Single substitutions in a minibinder against a UTRA domain-containing protein

The target was a UTRA domain-containing protein from the Terrabacteria group, possibly a single domain of the full protein, and the binder was a 68-residue minibinder.

Target sequence: MSFDLADANQTLTSKVITFKVTFPSPEVKERLTLSAQQPVYEIIRLRIIDGVNSVLEHTYMPVNLAPGLTDEILENSIYSYLKKDLHLTFAGAFRNIQADKADKYDQEYLECAPTDPVLEVEQVVYLDSGQPIEYSRSRNRYDRRGYTYLDVNNC

Starting binder sequence: QKEPDPEENSFDIDNIEDVRRAGEYLRKYFDKDDEEFKDALEILSEYIALKAGDKAPEYLEVLYKYAN

The two are predicted to dock like this:
């Protein structure tokens, strides 16, 4: 799955709600391990699977590590662009996953009820160098996504 | 150094006021003799060039005017 949200039998589309540049807050700077004041992309995307609003992603990426992002790239695949056009390679990701109540933003964009839970995935993605390239929080509609892990050594 | 407010530090280059704010932010929070200023100005300029289309020359003029 990596950063693909749909299998071959599903239709994925993405709607760009926000695409701007920000000078990062202390939290974003820390999560991205930025040593200097430099701008990052701030991106909010709505991921739509088989016509159902499914994931609301709020993403920060250092501009100098992912130059040339456009609305077209954001509507298609950020990670395809990073891998194929920028030739970046990745070491892995940190993920923190928790249930939460649907807030007003979730209700509006995910079209869910106030009583519906959402699955929040907080993520940091690392380049092979160890440098973070993405800090994000995604809000997943409870009935559209699950997260499955196999932990062999601690079973 | 002083920490800016989150609203002050974010720019959606949809209009010329956002560009002016970006320039003013650079002037307020950067030393223009530092490499950080030069790097940030270059990044914003490239972002504006990609996003503003036909408006890019006008927007870049405003960015440089207010960052100075």
């Amino acid at each position: 799955m990596s950063f693909d949200l749909a299998d071959a039998n599903q239709t994925l589309t993405s709607k760009v709600i926000t695409f701007k540049v920000t000078f990062p807050s202390p939290e974003v700077k820390e999560r991205l391990t930025l040593s200097a004041q430099q701008p990052v992309y701030e991106i909010i995307r709505l991921r739509i699977i088989d016509g159902v609003n499914s994931v609301l992603e709020h993403t920060y990426m250092p501009v100098n590590l992912a130059p040339g992002l456009t609305d077209e790239i954001l509507e298609n695949s950020i990670y395809s662009y990073l891998k194929k056009d920028l030739h970046l390679t990745f070491a892995g990701a940190f993920r923190n996953i928790q249930a939460d109540k649907a807030d007003k933003y979730d209700q509006e964009y995910l079209e869910c009820a106030p009583t519906d839970p959402v699955l929040e995935v907080e993520q940091v993605v690392y380049l092979d160098s160890g440098q973070p390239i993405e800090y994000s929080r995604s809000r997943n509609r409870y009935d559209r996504r699950g997260y499955t892990y196999l932990d062999v050594n601690n079973c | 150094q002083k920490e800016p407010d989150p609203e002050e530090n974010s720019f959606d280059i949809d209009n010329i006021e956002d560009v002016r704010r970006a320039g003013e932010y650079l002037r307020k929070y950067f030393d223009k003799d530092d490499e950080e200023f030069k790097d940030a100005l270059e990044i914003l300029s490239e972002y504006i060039a990609l996003k503003a289309g036909d408006k890019a020359p006008e927007y870049l003029e405003v960015l440089y005017k207010y960052a100075n």

The site on the target comprised strand residues F19 to T22, Y41 and E42, loop residues F23, A36 to P39 and P67 to T70, and helical residues V63, N64 and D71. The binder faced it with an N-terminal loop, two helices and the loop between them. Structures and outcomes alike were computed rather than measured, each effect being estimated by comparing predicted interfaces. Each round tested one substitution in the baseline, meaning the best design up to that point.

Round 1. The Q1G variant was predicted to lose affinity for the target. Neither glutamine nor glycine at the binder's N-terminus made a lasting contact. Binder Y47, in helix 2, lost its packing against target F19, but the contacts did not explain how a change at the terminus could cause this. Q1 was retained.

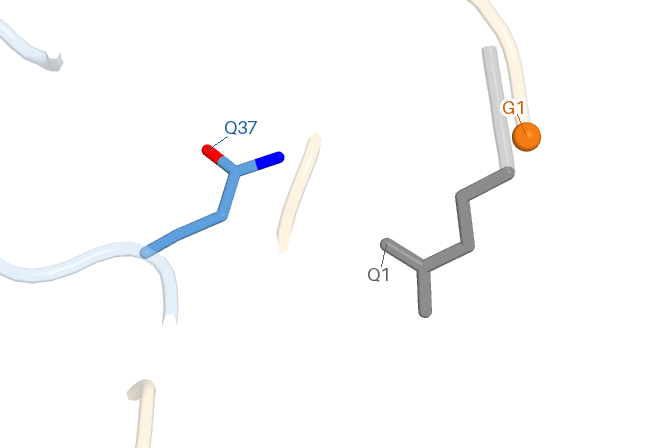
Q1G near target Q37, with the old side chain in gray, the new one in orange and target residues in blue, as in all close-ups. Each close-up shows one of several predicted models, with close polar atoms joined by dashes; a bond that most other predictions lack is treated as absent in the text.

Round 2. Given I43E, binding was expected to be essentially unaltered. The isoleucine, in helix 2, lay against target P39 and V63, and glutamate kept both contacts while also reaching target N64. Its methylene groups probably stood in for the isoleucine, with the carboxylate tolerated near a polar neighbour. With no clear gain, the baseline kept I43.

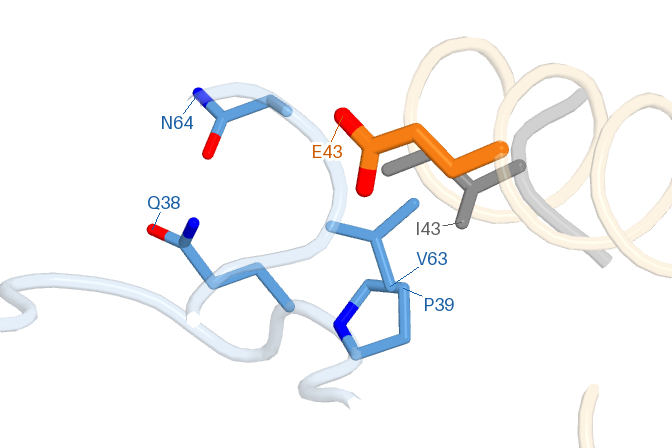
I43E with target Q38, P39, V63 and N64.

Round 3. In the model, S10L probably impaired recognition of the target. The serine, in the N-terminal loop, had touched target K20 and formed a hydrogen bond with it. Leucine has no side-chain group able to make that bond, and the variant could not be placed reliably on the target. A small polar residue appeared better suited here, and S10 stayed.

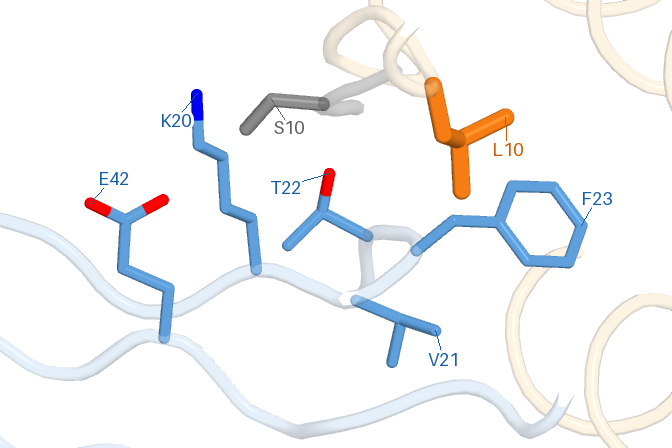
S10L with target K20, V21, T22, F23 and E42.

Round 4. Once given D12L, the binder was predicted to bind the target far worse. D12, in the same loop, had rested against target K20, whereas the leucine variant had no dependable binding pose. Removing a negative charge beside a lysine may have been costly, although no salt bridge had been seen between them. The substitution was discarded.

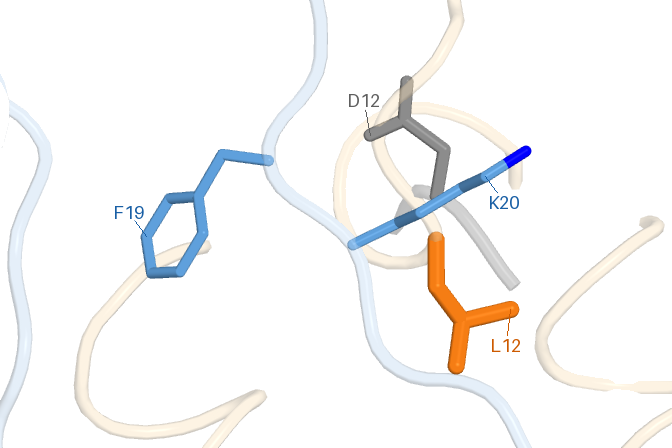
D12L, laid onto the baseline pose, with target F19 and K20.

Round 5. The E3F variant was expected to lose much of its affinity. E3, near the start of the N-terminal loop, had no persistent contact with the target, yet phenylalanine there left the placement of the binder uncertain. No lost side-chain contact accounted for so large an effect. The baseline kept E3.

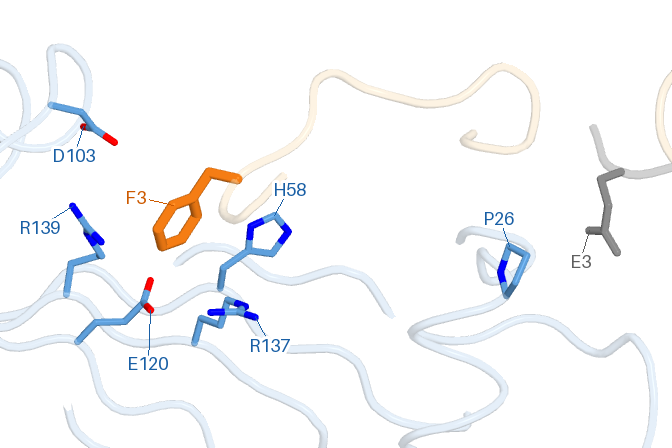
E3F, laid onto the baseline pose, with target P26, H58, D103, E120, R137 and R139.

Round 6. With I43K, predicted binding was greatly diminished. The isoleucine's fit against target P39 and V63 gave way to a complex that could not be modelled with confidence. Since glutamate had been tolerated at this position, charge as such was unlikely to be the problem, and the positive charge or longer reach of lysine was the more plausible cause. I43 was again retained.

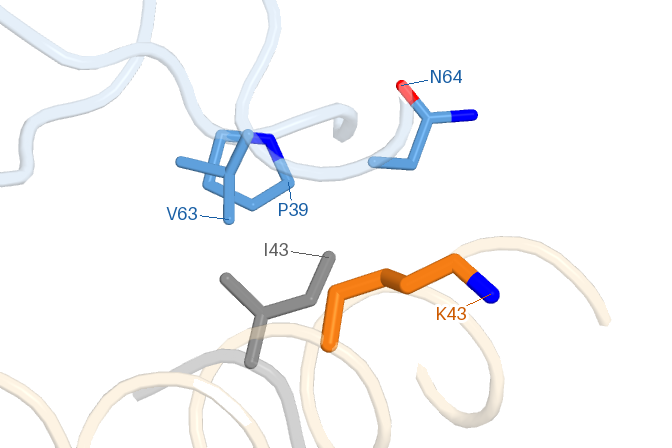
I43K with target P39, V63 and N64.

Round 7. According to the model, Y47H probably enhanced recognition of the target. The tyrosine, in helix 2, had covered target F19, K20 and V21 and made a hydrogen bond to the F19 backbone. Histidine gave up that bond and the K20 contact, kept F19 and V21, and gained target Y41. Elsewhere, binder K51 formed a salt bridge with target D71, and binder S10 let go of target K20. The smaller ring may have fitted more comfortably against the two strands. The Y47H variant became the baseline.

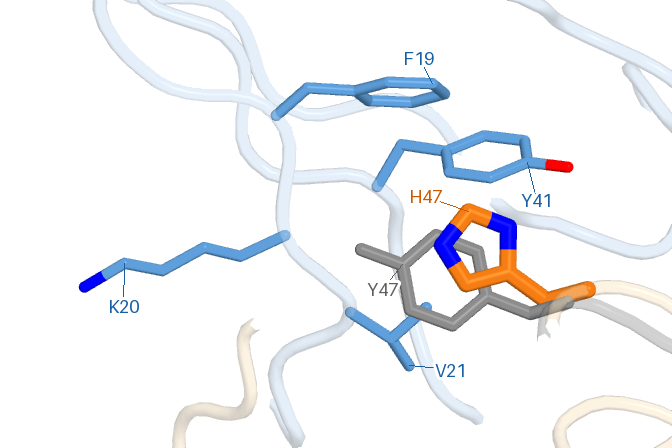
Y47H with target F19, K20, V21 and Y41.

Round 8. Given L50Y, the binder was predicted to bind the target better. Both leucine and tyrosine, one helical turn beyond H47, lay against target G68. Glycine leaves the backbone exposed, offering a surface that a flat ring can cover. Further along the interface, binder E36 gained a hydrogen bond to the backbone of target Q37, binder I43 reached target N64 and binder L44 reached target P39, while the salt bridge from binder K51 to target D71 disappeared. The benefit may therefore have come from a better seating of helix 2 as a whole. L50Y was carried forward alongside Y47H.

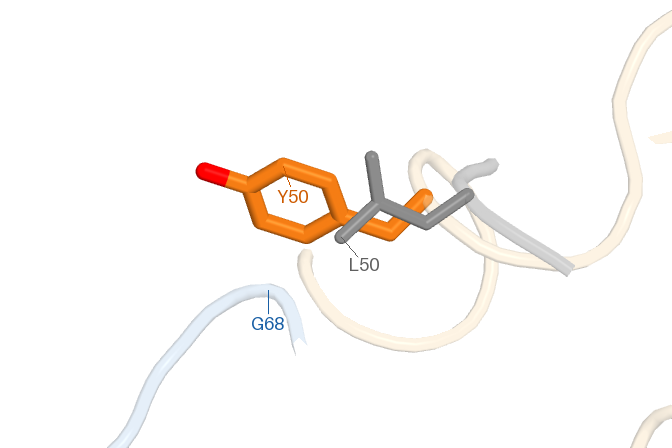
L50Y with target G68.

Round 9. The E24Q variant was predicted to keep about the affinity of the baseline. This position in helix 1 stayed clear of the target with either side chain, so removing its charge altered no direct contact. The salt bridge between binder K51 and target D71 returned without evident benefit. E24 was kept.

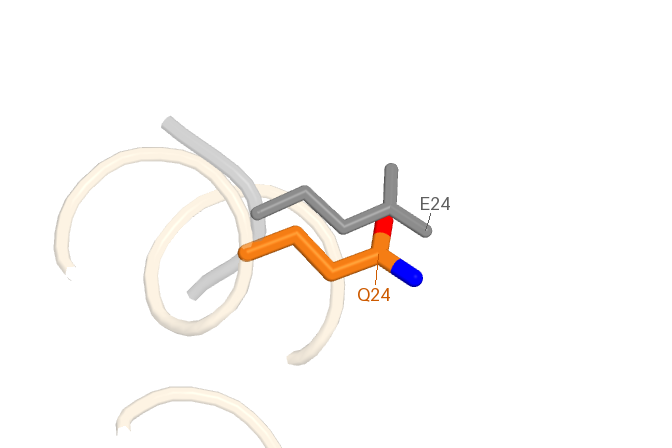
E24Q, with no target residue close enough to be drawn.

Round 10. With A40L, binding was expected to be sharply diminished. The alanine, in helix 2, touched target F23, and leucine added target P39. However, binder E36 traded its contact with target A36 and its hydrogen bond to the Q37 backbone for simple packing against Q37, and binder I43 lost target N64. The salt bridge from binder K51 to target D71 reappeared. The bulky nonpolar side chain probably disturbed the fit of the helix against the target loop, and it was not adopted.

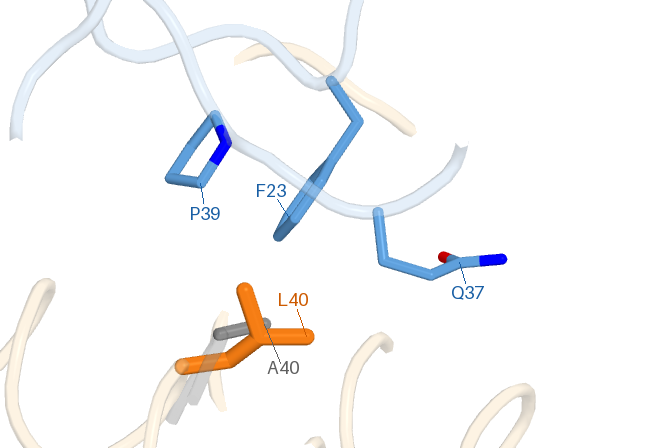
A40L with target F23, Q37 and P39.

Round 11. In the model, H47V probably left recognition of the target intact. Valine kept the histidine's contact with target V21, lost F19 and Y41, and picked up V63. Binder K51 gained a hydrogen bond to the backbone of target F19, while binder I43 lost target N64. An aromatic ring thus seemed dispensable here, with a compact aliphatic group serving about as well. H47 remained in the baseline.

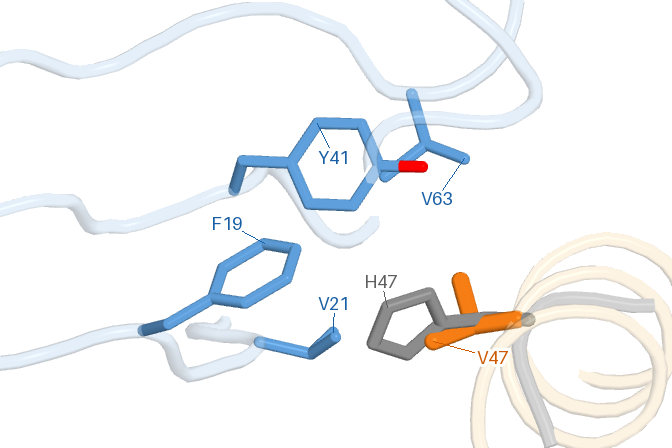
H47V with target F19, V21, Y41 and V63.

Round 12. Given L26W, the binder was predicted to bind far worse. The leucine, in helix 1, was one of several binder side chains gathered around target F23. With tryptophan, no reliable pose was found, perhaps because the indole was too large for this cluster or upset the packing of the binder's own helices. L26 was retained.

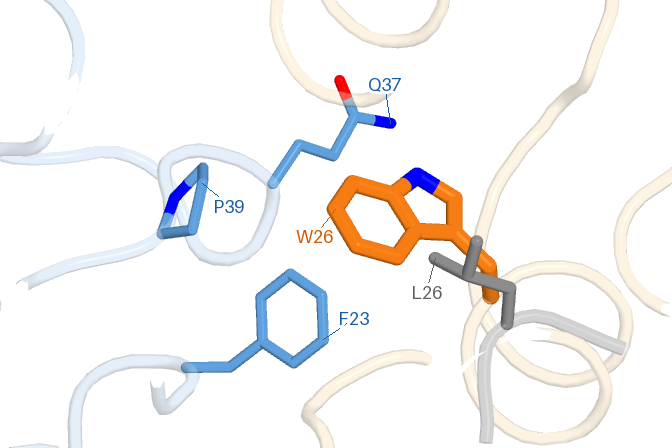
L26W with target F23, Q37 and P39.

Round 13. The E36L variant was predicted to suffer a large loss of affinity. The glutamate, in helix 2, had touched target A36 and formed a hydrogen bond to the Q37 backbone, whereas leucine only leaned against Q37. Binder F11 also lost its backbone hydrogen bond with target V21, and binder I43 lost target N64. New contacts, from binder Y29 to target Q37 and from binder Y50 to target F19 and T70, did not compensate. The exposed loop backbone appeared to prefer a polar partner, and E36 stayed.

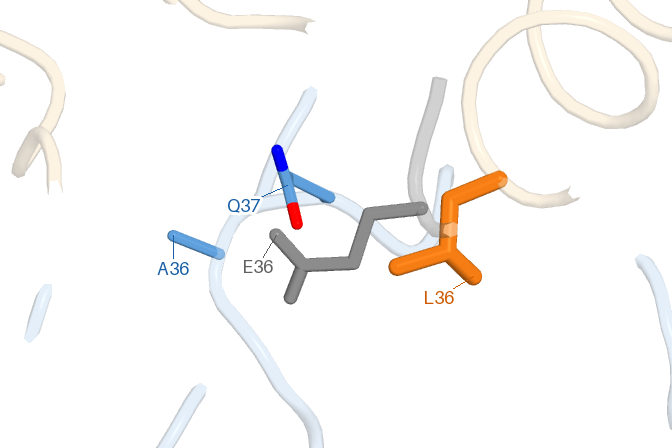
E36L with target A36 and Q37.

Round 14. Given H47F, the expectation was for diminished binding. Phenylalanine kept target F19, V21 and Y41 and added K20, and binder S10 regained its hydrogen bond to K20, both features of the earlier tyrosine design. Binder E36, however, lost its hold on target A36 and Q37. As both tyrosine and phenylalanine fell behind histidine while valine matched it, a six-membered ring was probably too bulky for the best fit. H47 was kept.

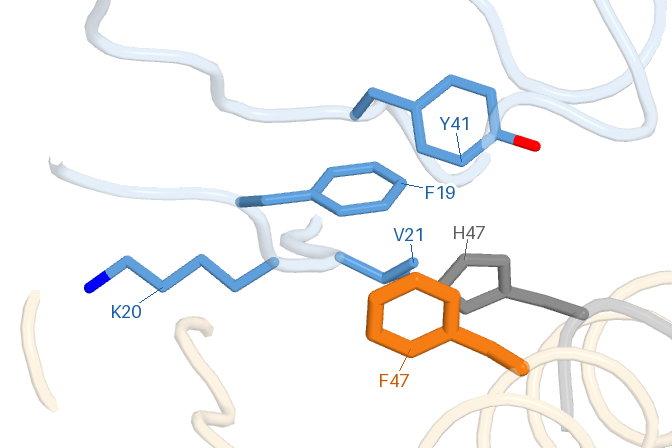
H47F with target F19, K20, V21 and Y41.

Round 15. According to the model, F30Y probably impaired recognition severely. F30, in the loop between the helices, lay against target F23 and Q37. Tyrosine preserved both contacts and added a hydrogen bond to the Q37 backbone, so the contacts did not explain the loss. The hydroxyl may have been costly to bury in this spot. The baseline kept F30.

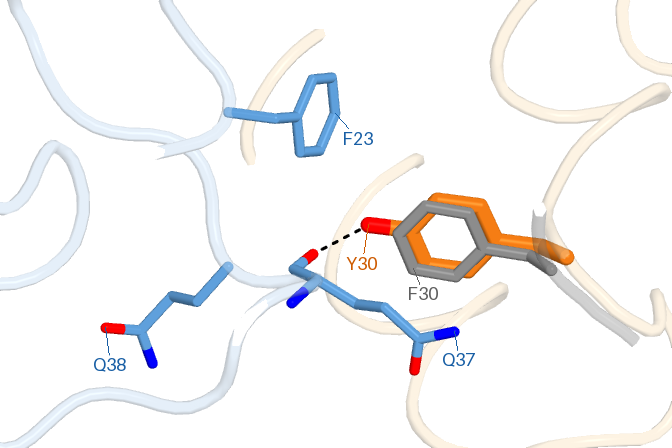
F30Y with target F23, Q37 and Q38.

Round 16. With N9Q, the binder was expected to bind the target much worse. N9, in the N-terminal loop, made hydrogen bonds to the backbone of target F23 through both its main chain and its side chain. Glutamine kept these, touched F23 more broadly and added a backbone hydrogen bond to target T22, while binder A40 reached target P39. These contacts gave no reason for the decline, though the extra methylene may have strained the local geometry. N9 was retained.

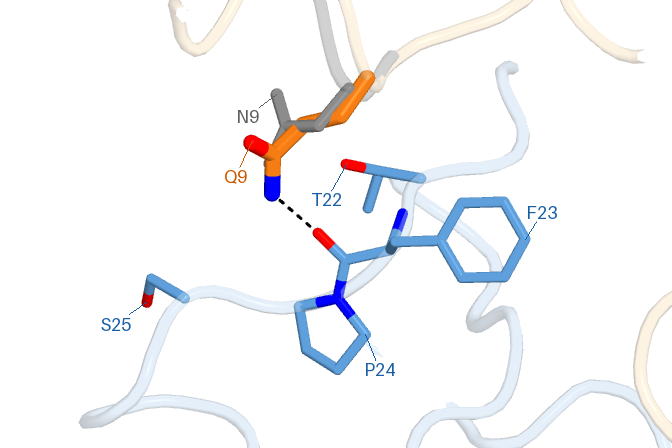
N9Q with target T22, F23, P24 and S25.

Round 17. The F11M variant was predicted to lose a great deal of affinity. F11 had paired its backbone with target V21 and set its ring against V21 and F23. Methionine held no lasting contact, the binder shifted on the target, and binder N9 lost its hydrogen bonds to target F23. New contacts from binder Y50 to target T70 and D71 did not make up for this. The rigid ring probably anchored the loop along the target strand in a way the flexible thioether could not. F11 stayed.

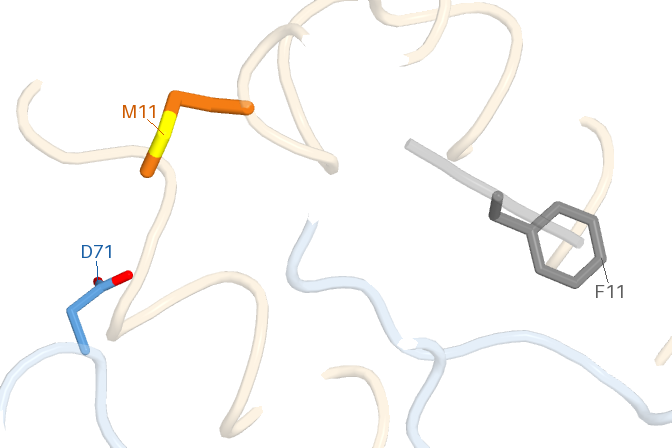
F11M with target D71, the baseline binder being laid onto the new pose.

Round 18. Given A40N, binding was expected to be improved. Asparagine kept the alanine's contact with target F23, added P39 and formed a hydrogen bond to the Q37 backbone. Binder E36 lost target A36 but kept its own bond to Q37. Leucine, of similar shape, had also reached P39 and fared far worse, so the gain probably came from the amide's ability to satisfy the loop backbone. A40N joined Y47H and L50Y in the baseline.

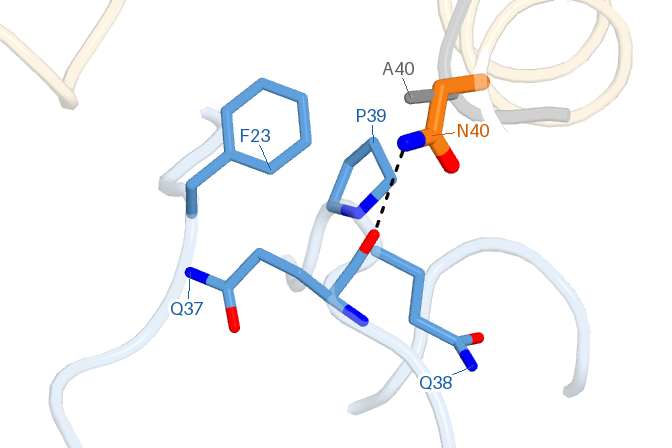
A40N with target F23, Q37, Q38 and P39.

Round 19. In the model, F11M, now made in the baseline carrying N40, probably impaired recognition severely. The phenylalanine had again held target V21 and F23, and with methionine no trustworthy pose emerged. The added hydrogen bond from helix 2 apparently could not replace this anchor, and F11 was retained.

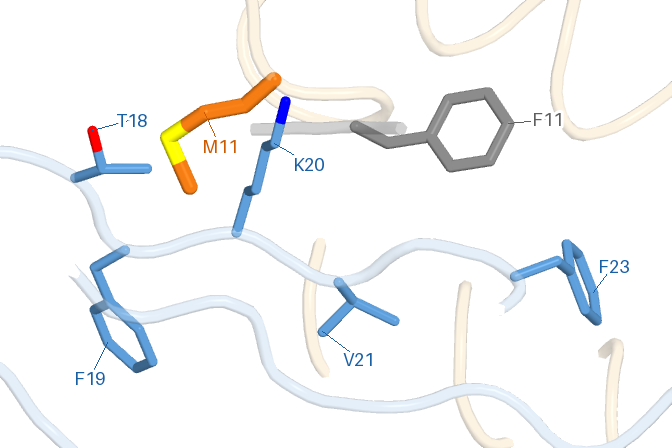
F11M with target T18, F19, K20, V21 and F23.

The best design overall was that of round 18, carrying A40N, Y47H and L50Y. It was predicted to bind far better than the starting design, and its interface was modelled with confidence.

Final binder sequence: QKEPDPEENSFDIDNIEDVRRAGEYLRKYFDKDDEEFKDNLEILSEHIAYKAGDKAPEYLEVLYKYAN

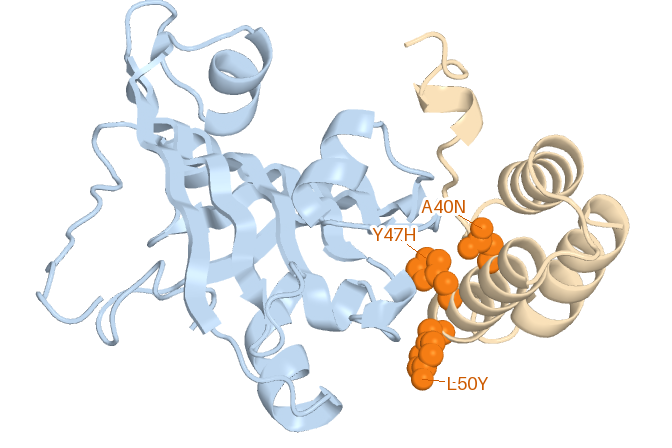
The final complex, with the target in pale blue, the binder in pale orange and the side chains that differ from the start as orange spheres.

Taken together, the predictions favored a binder that paired a loop with the target backbone at V21 and F23 and surrounded the F23 ring with closely fitted side chains. On the binder, this meant asparagine at position 9, phenylalanine at 11 and 30, and leucine at 26, with Y25 also contributing a contact. Even conservative changes at 9, 11 and 30 were poorly tolerated. Along binder helix 2, the predictions favored polar partners for the backbone of target Q37, namely glutamate at 36 and asparagine at 40. They accepted isoleucine or glutamate at 43 against target P39 and V63, and preferred a compact histidine or valine at 47 against target V21 and tyrosine at 50 over target G68.

The changes to avoid, by the same predictions, were leucine in place of binder S10, D12, E36 or A40, lysine at 43, large rings at 26 or 47, and glycine at 1 or phenylalanine at 3 despite the lack of contacts there. The salt bridge to target D71 did not track the outcome, and additional contacts were no guarantee of better predicted binding.